The target is a bacterial Roadblock/LAMTOR2 domain-containing protein. Its binding site combines a helical surface, made up largely of small and hydrophobic side chains, with neighbouring loops and a strand that carry several acidic residues and a phenylalanine. The binder is a nanobody (VHH) of 120 residues.

Target sequence: MTEIQKILAEFTNIEGVHTACLVGRDGFLLDSLARAGIDSEMIGAIASSGFGSAESMGNQLGQGDLRMTMFEFANGPVMFAPVGEEAFLVIVADQETNLGWIRISIKKNSKKIQQVAAL

Starting nanobody: EVQLVESGGGVVQPGGSLRLSCAASGFTSSSYIMYWYRQAAGIERELIASISSRERTGYVDSVKGRFTISRDNSENTMYLQMNSLRAEDTGLYYCAAIEVRVGYPFQKYWGQGTLVTVSS

The predicted pose of the binder on its target:
Amino acid sequence: MTEIQKILAEFTNIEGVHTACLVGRDGFLLDSLARAGIDSEMIGAIASSGFGSAESMGNQLGQGDLRMTMFEFANGPVMFAPVGEEAFLVIVADQETNLGWIRISIKKNSKKIQQVAAL
Amino acid sequence: EVQLVESGGGVVQPGGSLRLSCAASGFTSSSYIMYWYRQAAGIERELIASISSRERTGYVDSVKGRFTISRDNSENTMYLQMNSLRAEDTGLYYCAAIEVRVGYPFQKYWGQGTLVTVSS
Repeated sequence: MTEIQKILAEFTNIEGVHTACLVGRDGFLLDSLARAGIDSEMIGAIASSGFGSAESMGNQLGQGDLRMTMFEFANGPVMFAPVGEEAFLVIVADQETNLGWIRISIKKNSKKIQQVAAL
Repeated sequence: EVQLVESGGGVVQPGGSLRLSCAASGFTSSSYIMYWYRQAAGIERELIASISSRERTGYVDSVKGRFTISRDNSENTMYLQMNSLRAEDTGLYYCAAIEVRVGYPFQKYWGQGTLVTVSS
């Protein structure tokens, strides 16, 4: 496992979290731990569009910098959080996950990921 | 419509070099990520190299140090320089791309493939 993947594993070790990706703002997949059958490169590209749109919304509304976005889907949440200025996390989980633990883990690990990925 | 056209495949001896090209057209923005995949007989297609529009690059371990991906955004063309070729590099080489844009259905586009044969 890469050093980035070791940190991503802290997310996938949370009950219900099955996928964690580190994605550049340009959509480039930097690293991932993903459930089998998931096309992580495609997820990175899609997520970067959503992340950029969420940032634009906050800027247009005067809300300042994006800290986290959560999409709540029928089968569970997808969460994005920035990592430095050039990347963001994508966390995918089932309905039964503990959102609080995911948020804590994001706060704990964001700077660590940034340092290890040289972001 | 988006089209990807590979070229540059051929027969080379072990230790030789080959340069593949992928010409892209039909994208509505310059924000697309391009990929080289290869497929050996009887094996699933594998990602071997990737490059973003900002020229971030990634490689699988089996090609690091031997292959170099690059792109010329003014020509919408991606390249794969393959050096120190080995018999296990034999296969069909596919160009792929994902356009990164807001609000549109995402699709991975594929070229037709170009054959690389490494044999003595």

All structures and outcomes here come from computed models of the complex, not from measurement. Each mutant is built on and compared with the template, meaning the best design so far.

At the start, the binder's CDR1 and CDR2 lie against the target loop from Asp26 to Phe28, and CDR2 also reaches target Glu86. CDR3 runs along the target from Asp39 to Ser49, while binder Tyr35 and Leu47 rest against target Glu41.

Mutant I98N behaves as a poorer binder in the prediction. In the template, Ile98 of CDR3 lies against target Glu41, Met42 and Ala45, but with asparagine the complex cannot be modelled reliably. A small polar amide is probably a poor substitute for a hydrocarbon side chain on this patch, and isoleucine stays.

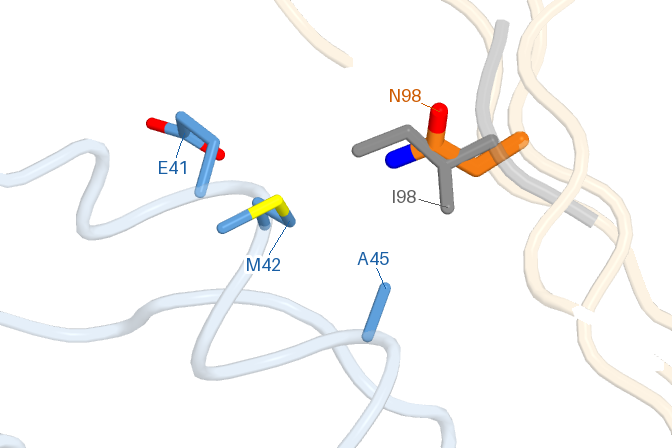
I98N is shown near target Glu41, Met42 and Ala45, with the old side chain in gray, the new one in orange and the target's residues in blue. These views use one predicted model apiece and draw its polar contacts as dashes; the description keeps to bonds found in a majority of the models.

Compared with the template, R56N is predicted to be far worse. Binder Arg56, in CDR2, touches target Asp26 and Phe28, forms a salt bridge with that aspartate and hydrogen-bonds to the backbone of target Glu86. The mutant has no dependable binding pose, plausibly because asparagine has neither the reach nor the charge of arginine.

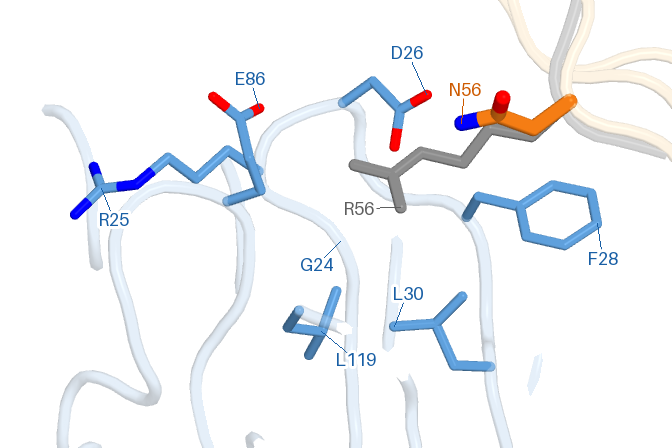
R56N is laid onto the template's pose near target Asp26, Phe28 and Glu86.

T57L+K108S is expected to leave the binder holding the target far less tightly. Thr57 of CDR2 only grazes target Phe28, whereas Lys108 of CDR3 forms a salt bridge with target Asp39. Loss of that charge pair is a reasonable suspect, but the mutant's placement is uncertain and the effects of the two mutations cannot be separated.

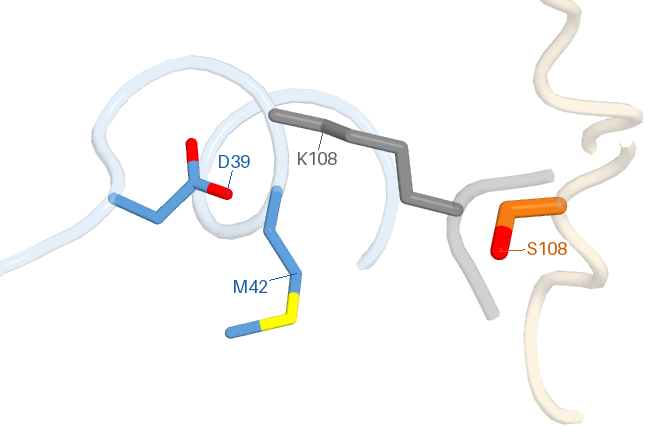
The K108S mutation is shown beside target Asp39 and Met42.

When R56Y is applied, predicted binding weakens sharply, and no trustworthy pose emerges. Tyrosine is large and could in principle lie against target Phe28, but it cannot replace the positively charged group that arginine offers to target Asp26 and Glu86. Size alone does not seem to satisfy this CDR2 position.

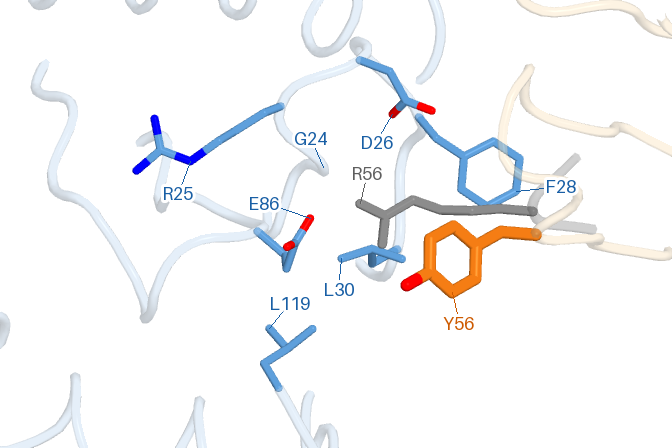
R56Y is shown with target Asp26, Phe28, Leu30 and Glu86.

The I98Y mutant is predicted to bind about as well as the template. Tyrosine keeps the contacts with target Glu41, Met42 and Ala45 and adds a hydrogen bond to target Asp39. Elsewhere, binder Ser52 gains packing against target Asp26, but binder Ile33 leaves target Phe28 and binder Arg56 loses its bond to the target's Glu86 backbone. Gains and losses may cancel, and the starting design remains the template.

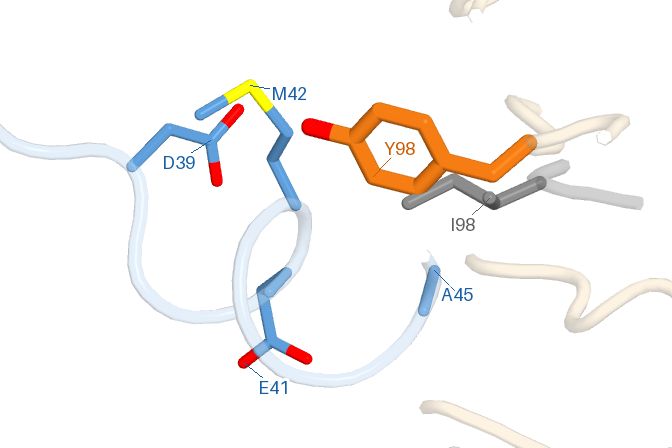
I98Y is shown with target Asp39, Glu41, Met42 and Ala45.

The K108R mutant's computed affinity for the target increases. Lysine and arginine both form a salt bridge from CDR3 to target Asp39, so the contacts alone do not explain the gain. Arginine's broad, flat guanidinium group may meet the carboxylate with better geometry. K108R is carried forward in the template.

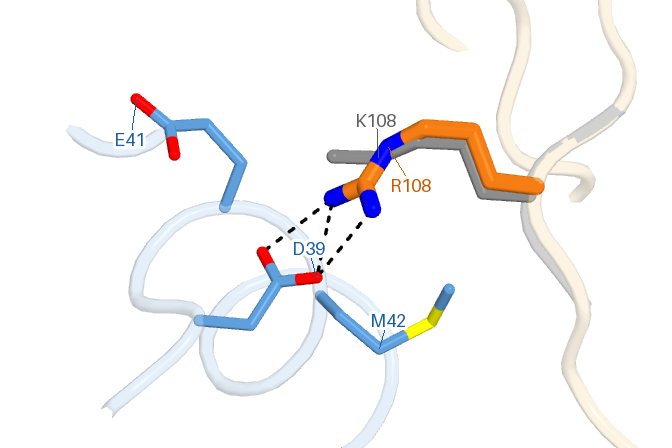
K108R is shown beside target Asp39, Glu41 and Met42.

Mutant R54S+R56Y is modelled as a severely compromised binder, with no reliable pose. In the current template, both CDR2 arginines touch target Asp26 and form salt bridges with target Glu86, and binder Arg56 also pairs with the aspartate. Removing both positive charges probably leaves this acidic patch poorly matched, in line with the earlier result for R56Y alone.

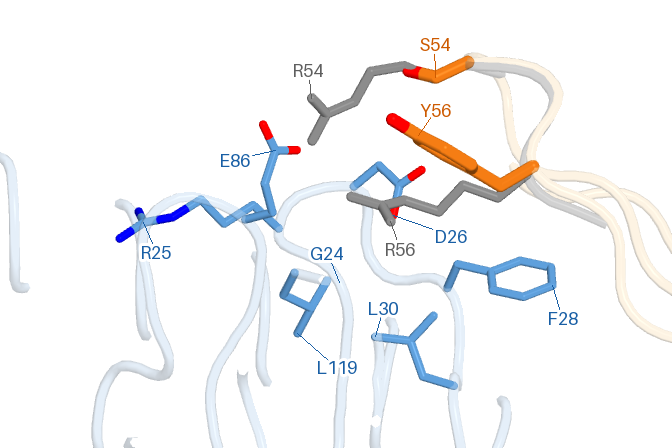
R54S+R56Y is laid onto the template's pose near target Asp26, Phe28 and Glu86.

Set against the template, S52N comes out equivalent in the prediction. Like serine, asparagine at this CDR2 position hydrogen-bonds to target Asp26 and touches target Phe28, and it also packs against the aspartate. Binder Arg54 and Arg56 lose their contacts with that aspartate, salt bridge included, while Arg56 picks up target Leu30. The contacts seem to be redistributed without net benefit, so serine stays.

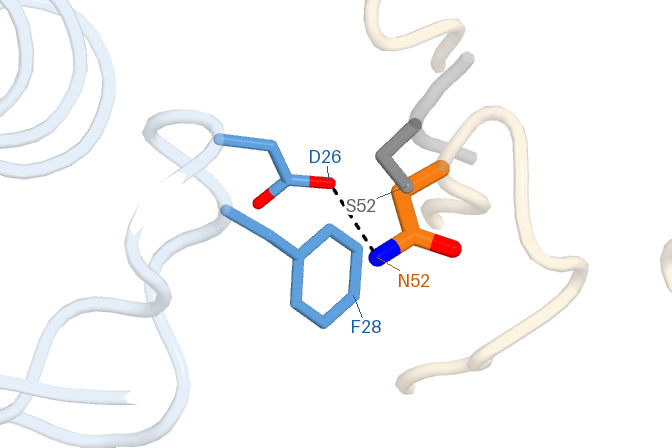
S52N is shown with target Asp26 and Phe28.

S52R+R56K is expected to leave the binder attached far more loosely. Binder Ser52 and Arg56 both contact target Asp26 and Phe28 in the template, and the mutant cannot be placed with confidence. Arginine may crowd the space that serine occupies, or lysine may fail to reproduce the hydrogen bonding of Arg56. This pair does not distinguish the two explanations.

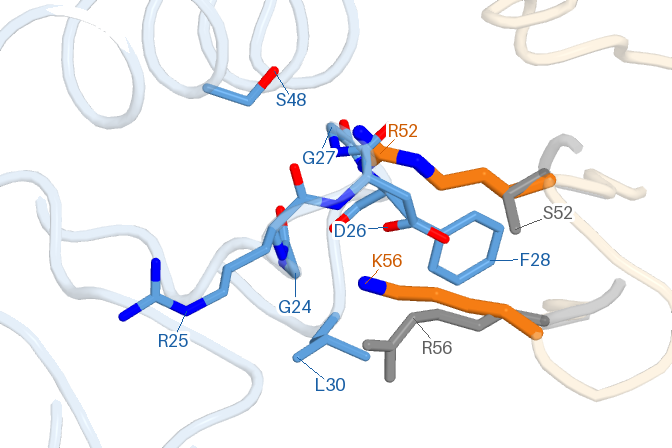
S52R+R56K is laid onto the template's pose near target Asp26, Gly27, Phe28 and Leu30.

With R54S applied, the modelled hold on the target weakens. Serine makes a hydrogen bond to target Asp26, but the arginine's salt bridge to target Glu86 is gone, as is the packing of binder positions 54 and 56 against the aspartate. A short neutral side chain apparently does not make up for the charge pair, and the template keeps Arg54.

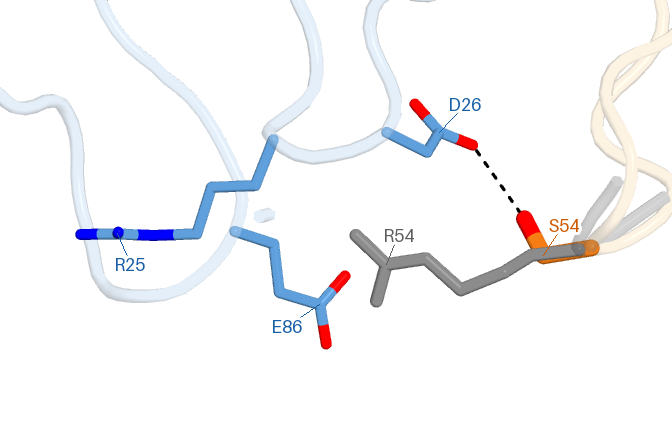
R54S is shown with target Arg25, Asp26 and Glu86.

The S52D+R54K mutant is predicted to bind far worse, and its pose is unresolved. Aspartate puts a negative charge where binder Ser52 hydrogen-bonds to target Asp26, which invites repulsion. Lysine keeps the charge of binder Arg54 but may meet target Glu86 differently. Either mutation, or both, could be responsible.

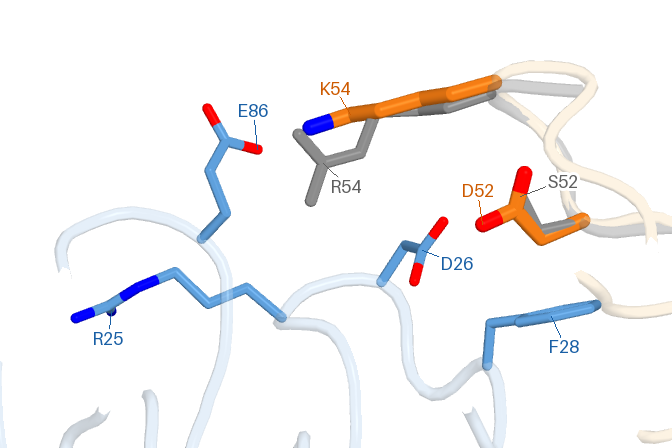
S52D+R54K is laid onto the template's pose near target Asp26, Phe28 and Glu86.

The S52L mutant's predicted affinity falls steeply, and modelling gives no convincing complex. Leucine cannot make serine's hydrogen bond to target Asp26, and it brings a branched hydrophobic group next to that carboxylate. Since the similarly sized asparagine is tolerated, the trouble probably lies in polarity or shape more than in bulk.

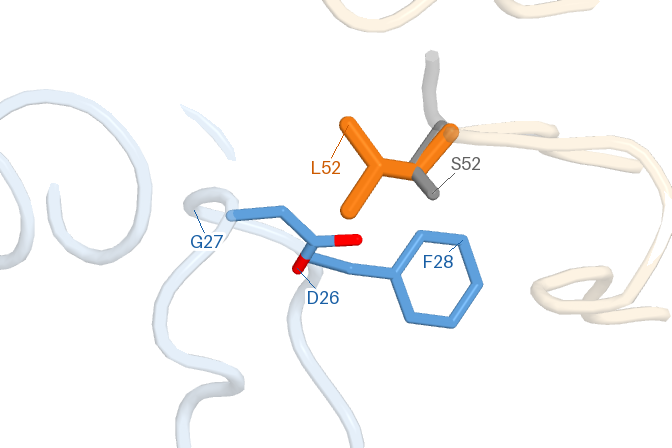
S52L is laid onto the template's pose near target Asp26, Gly27 and Phe28.

Mutant F106P behaves as a greatly improved binder in the prediction. Phe106 of CDR3 rests on target Ala45 and Ile46, and proline keeps both contacts while adding target Met42. Nearby, binder Val102 now meets target Gly52, and the backbone of binder Gly103 hydrogen-bonds to target Ser49. Proline restricts the backbone, so it may favor a CDR3 shape that follows the helix more closely.

CDR2 contacts change as well. Binder Arg56 gains target Leu30, while target Asp26 loses its hydrogen bond from binder Ser52 and its packing with binder Arg54 and Arg56. The gains appear to outweigh these losses, and F106P joins the template.

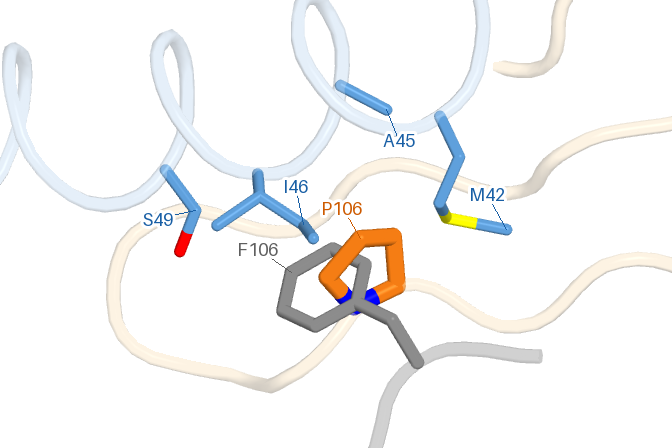
F106P is shown with target Met42, Ala45, Ile46 and Ser49.

Relative to this template, S50F is computed to be far worse. Ser50 of CDR2 sits directly against target Phe28. A second aromatic ring might seem a natural partner, but the mutant yields no credible pose, which suggests that there is too little room for one.

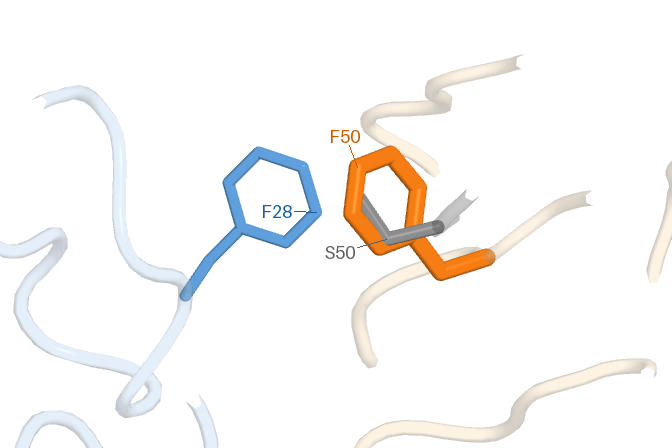
S50F is shown beside target Phe28.

S31N+G58R is expected to leave the binder gripping the target more tightly. In the template, Ser31 of CDR1 hardly reaches target Asp26, and Gly58 of CDR2 only brushes target Phe28. The new binder Asn31 lies against target Asp26 and hydrogen-bonds to its backbone. Binder Arg58 extends along target Phe28, Leu29 and Leu30, hydrogen-bonds to the backbone of the last, and forms salt bridges with target Asp31 and Glu41.

Arginine's long stem and charged tip seem well suited to a hydrophobic stretch bordered by acids. Neither mutation is tested alone, however, so the gain belongs to the pair, and both enter the template.

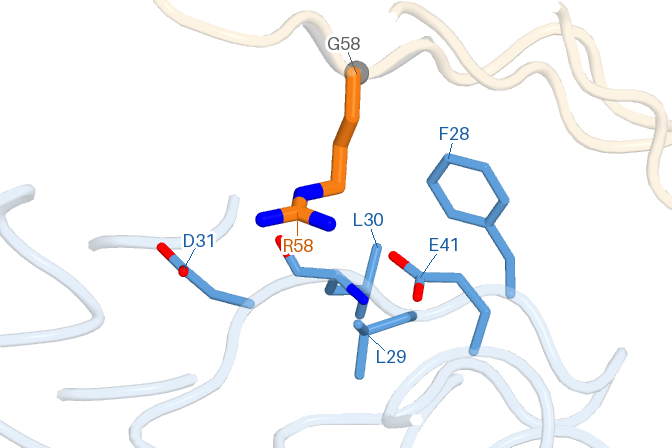
The G58R mutation is shown with target Phe28, Leu29, Leu30, Asp31 and Glu41.

When I33L is applied, predicted binding persists about unchanged. Both isomers at this CDR1 position lie against target Gly27 and Phe28, so the exact branching seems to matter little. Binder Arg56 gains a salt bridge with target Glu86 without evident benefit, and the template keeps isoleucine.

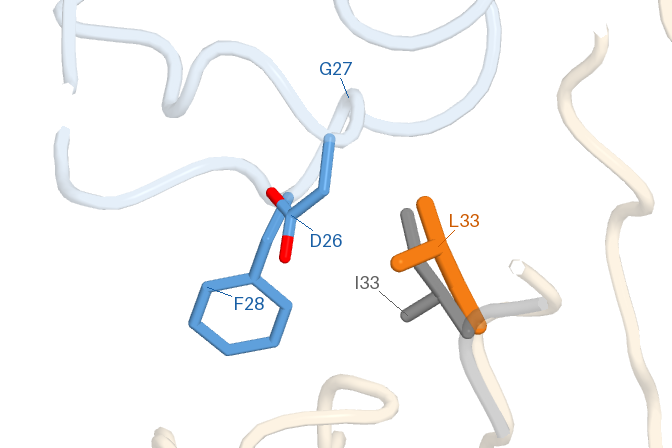
I33L is shown with target Asp26, Gly27 and Phe28.

The R108F mutant's computed affinity drops sharply. Phenylalanine keeps the arginine's contact with target Met42 but cannot form its salt bridge to target Asp39. Binder Arg58 also loses its bridge to target Asp31, and binder Pro106 loses contact with target Met42. A new hydrogen bond from binder Tyr35 to target Glu41 and new packing of binder Ile98 on target Ala45 do not compensate. The position appears to need a positive charge, and arginine stays.

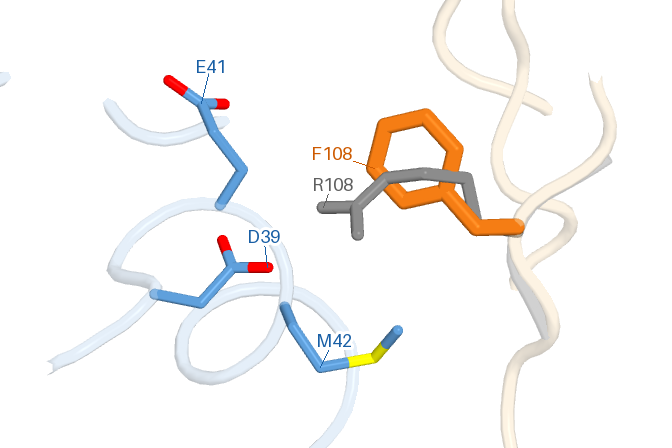
R108F is shown with target Asp39, Glu41 and Met42.

The best design of the series carries S31N+G58R+F106P+K108R. It is predicted to bind far better than the starting nanobody, and its interface is modelled with confidence.

Final nanobody: EVQLVESGGGVVQPGGSLRLSCAASGFTSSNYIMYWYRQAAGIERELIASISSRERTRYVDSVKGRFTISRDNSENTMYLQMNSLRAEDTGLYYCAAIEVRVGYPPQRYWGQGTLVTVSS

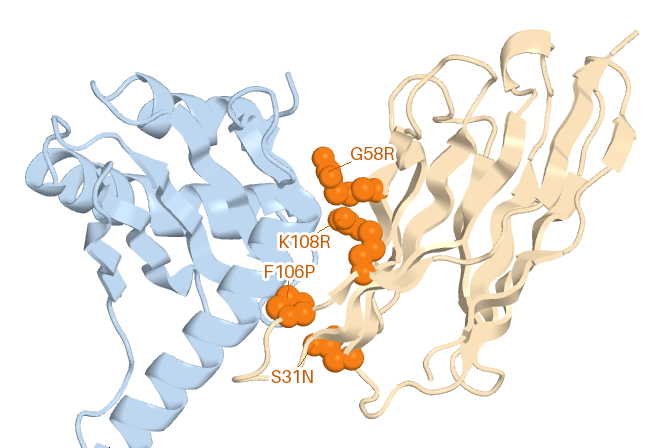
The whole final complex is shown with the target in pale blue, the binder in pale orange and the side chains that differ from the start as orange spheres.

The predictions favor a binder that meets this target's acidic residues with arginine. Binder Arg54 pairs with target Glu86, binder Arg108 with target Asp39, and binder Arg58, introduced together with Asn31, with target Asp31 and Glu41. Arginine is also preferred at binder position 56, although its final contacts are with target Phe28 and Leu30, so its shape may count as well as its charge.

Around target Phe28, the models favor a small side chain at binder position 50, a neutral polar one at 52 and an aliphatic one at 33. Along the target helix they favor proline at binder position 106, isoleucine or tyrosine at 98, and a CDR3 backbone close enough to hydrogen-bond with target Ser49 and Ser53. The changes to avoid in the binder are neutral replacements at 54, 56 or 108, a bulky ring at 50, a hydrophobic side chain such as leucine at 52, and a small polar one at 98.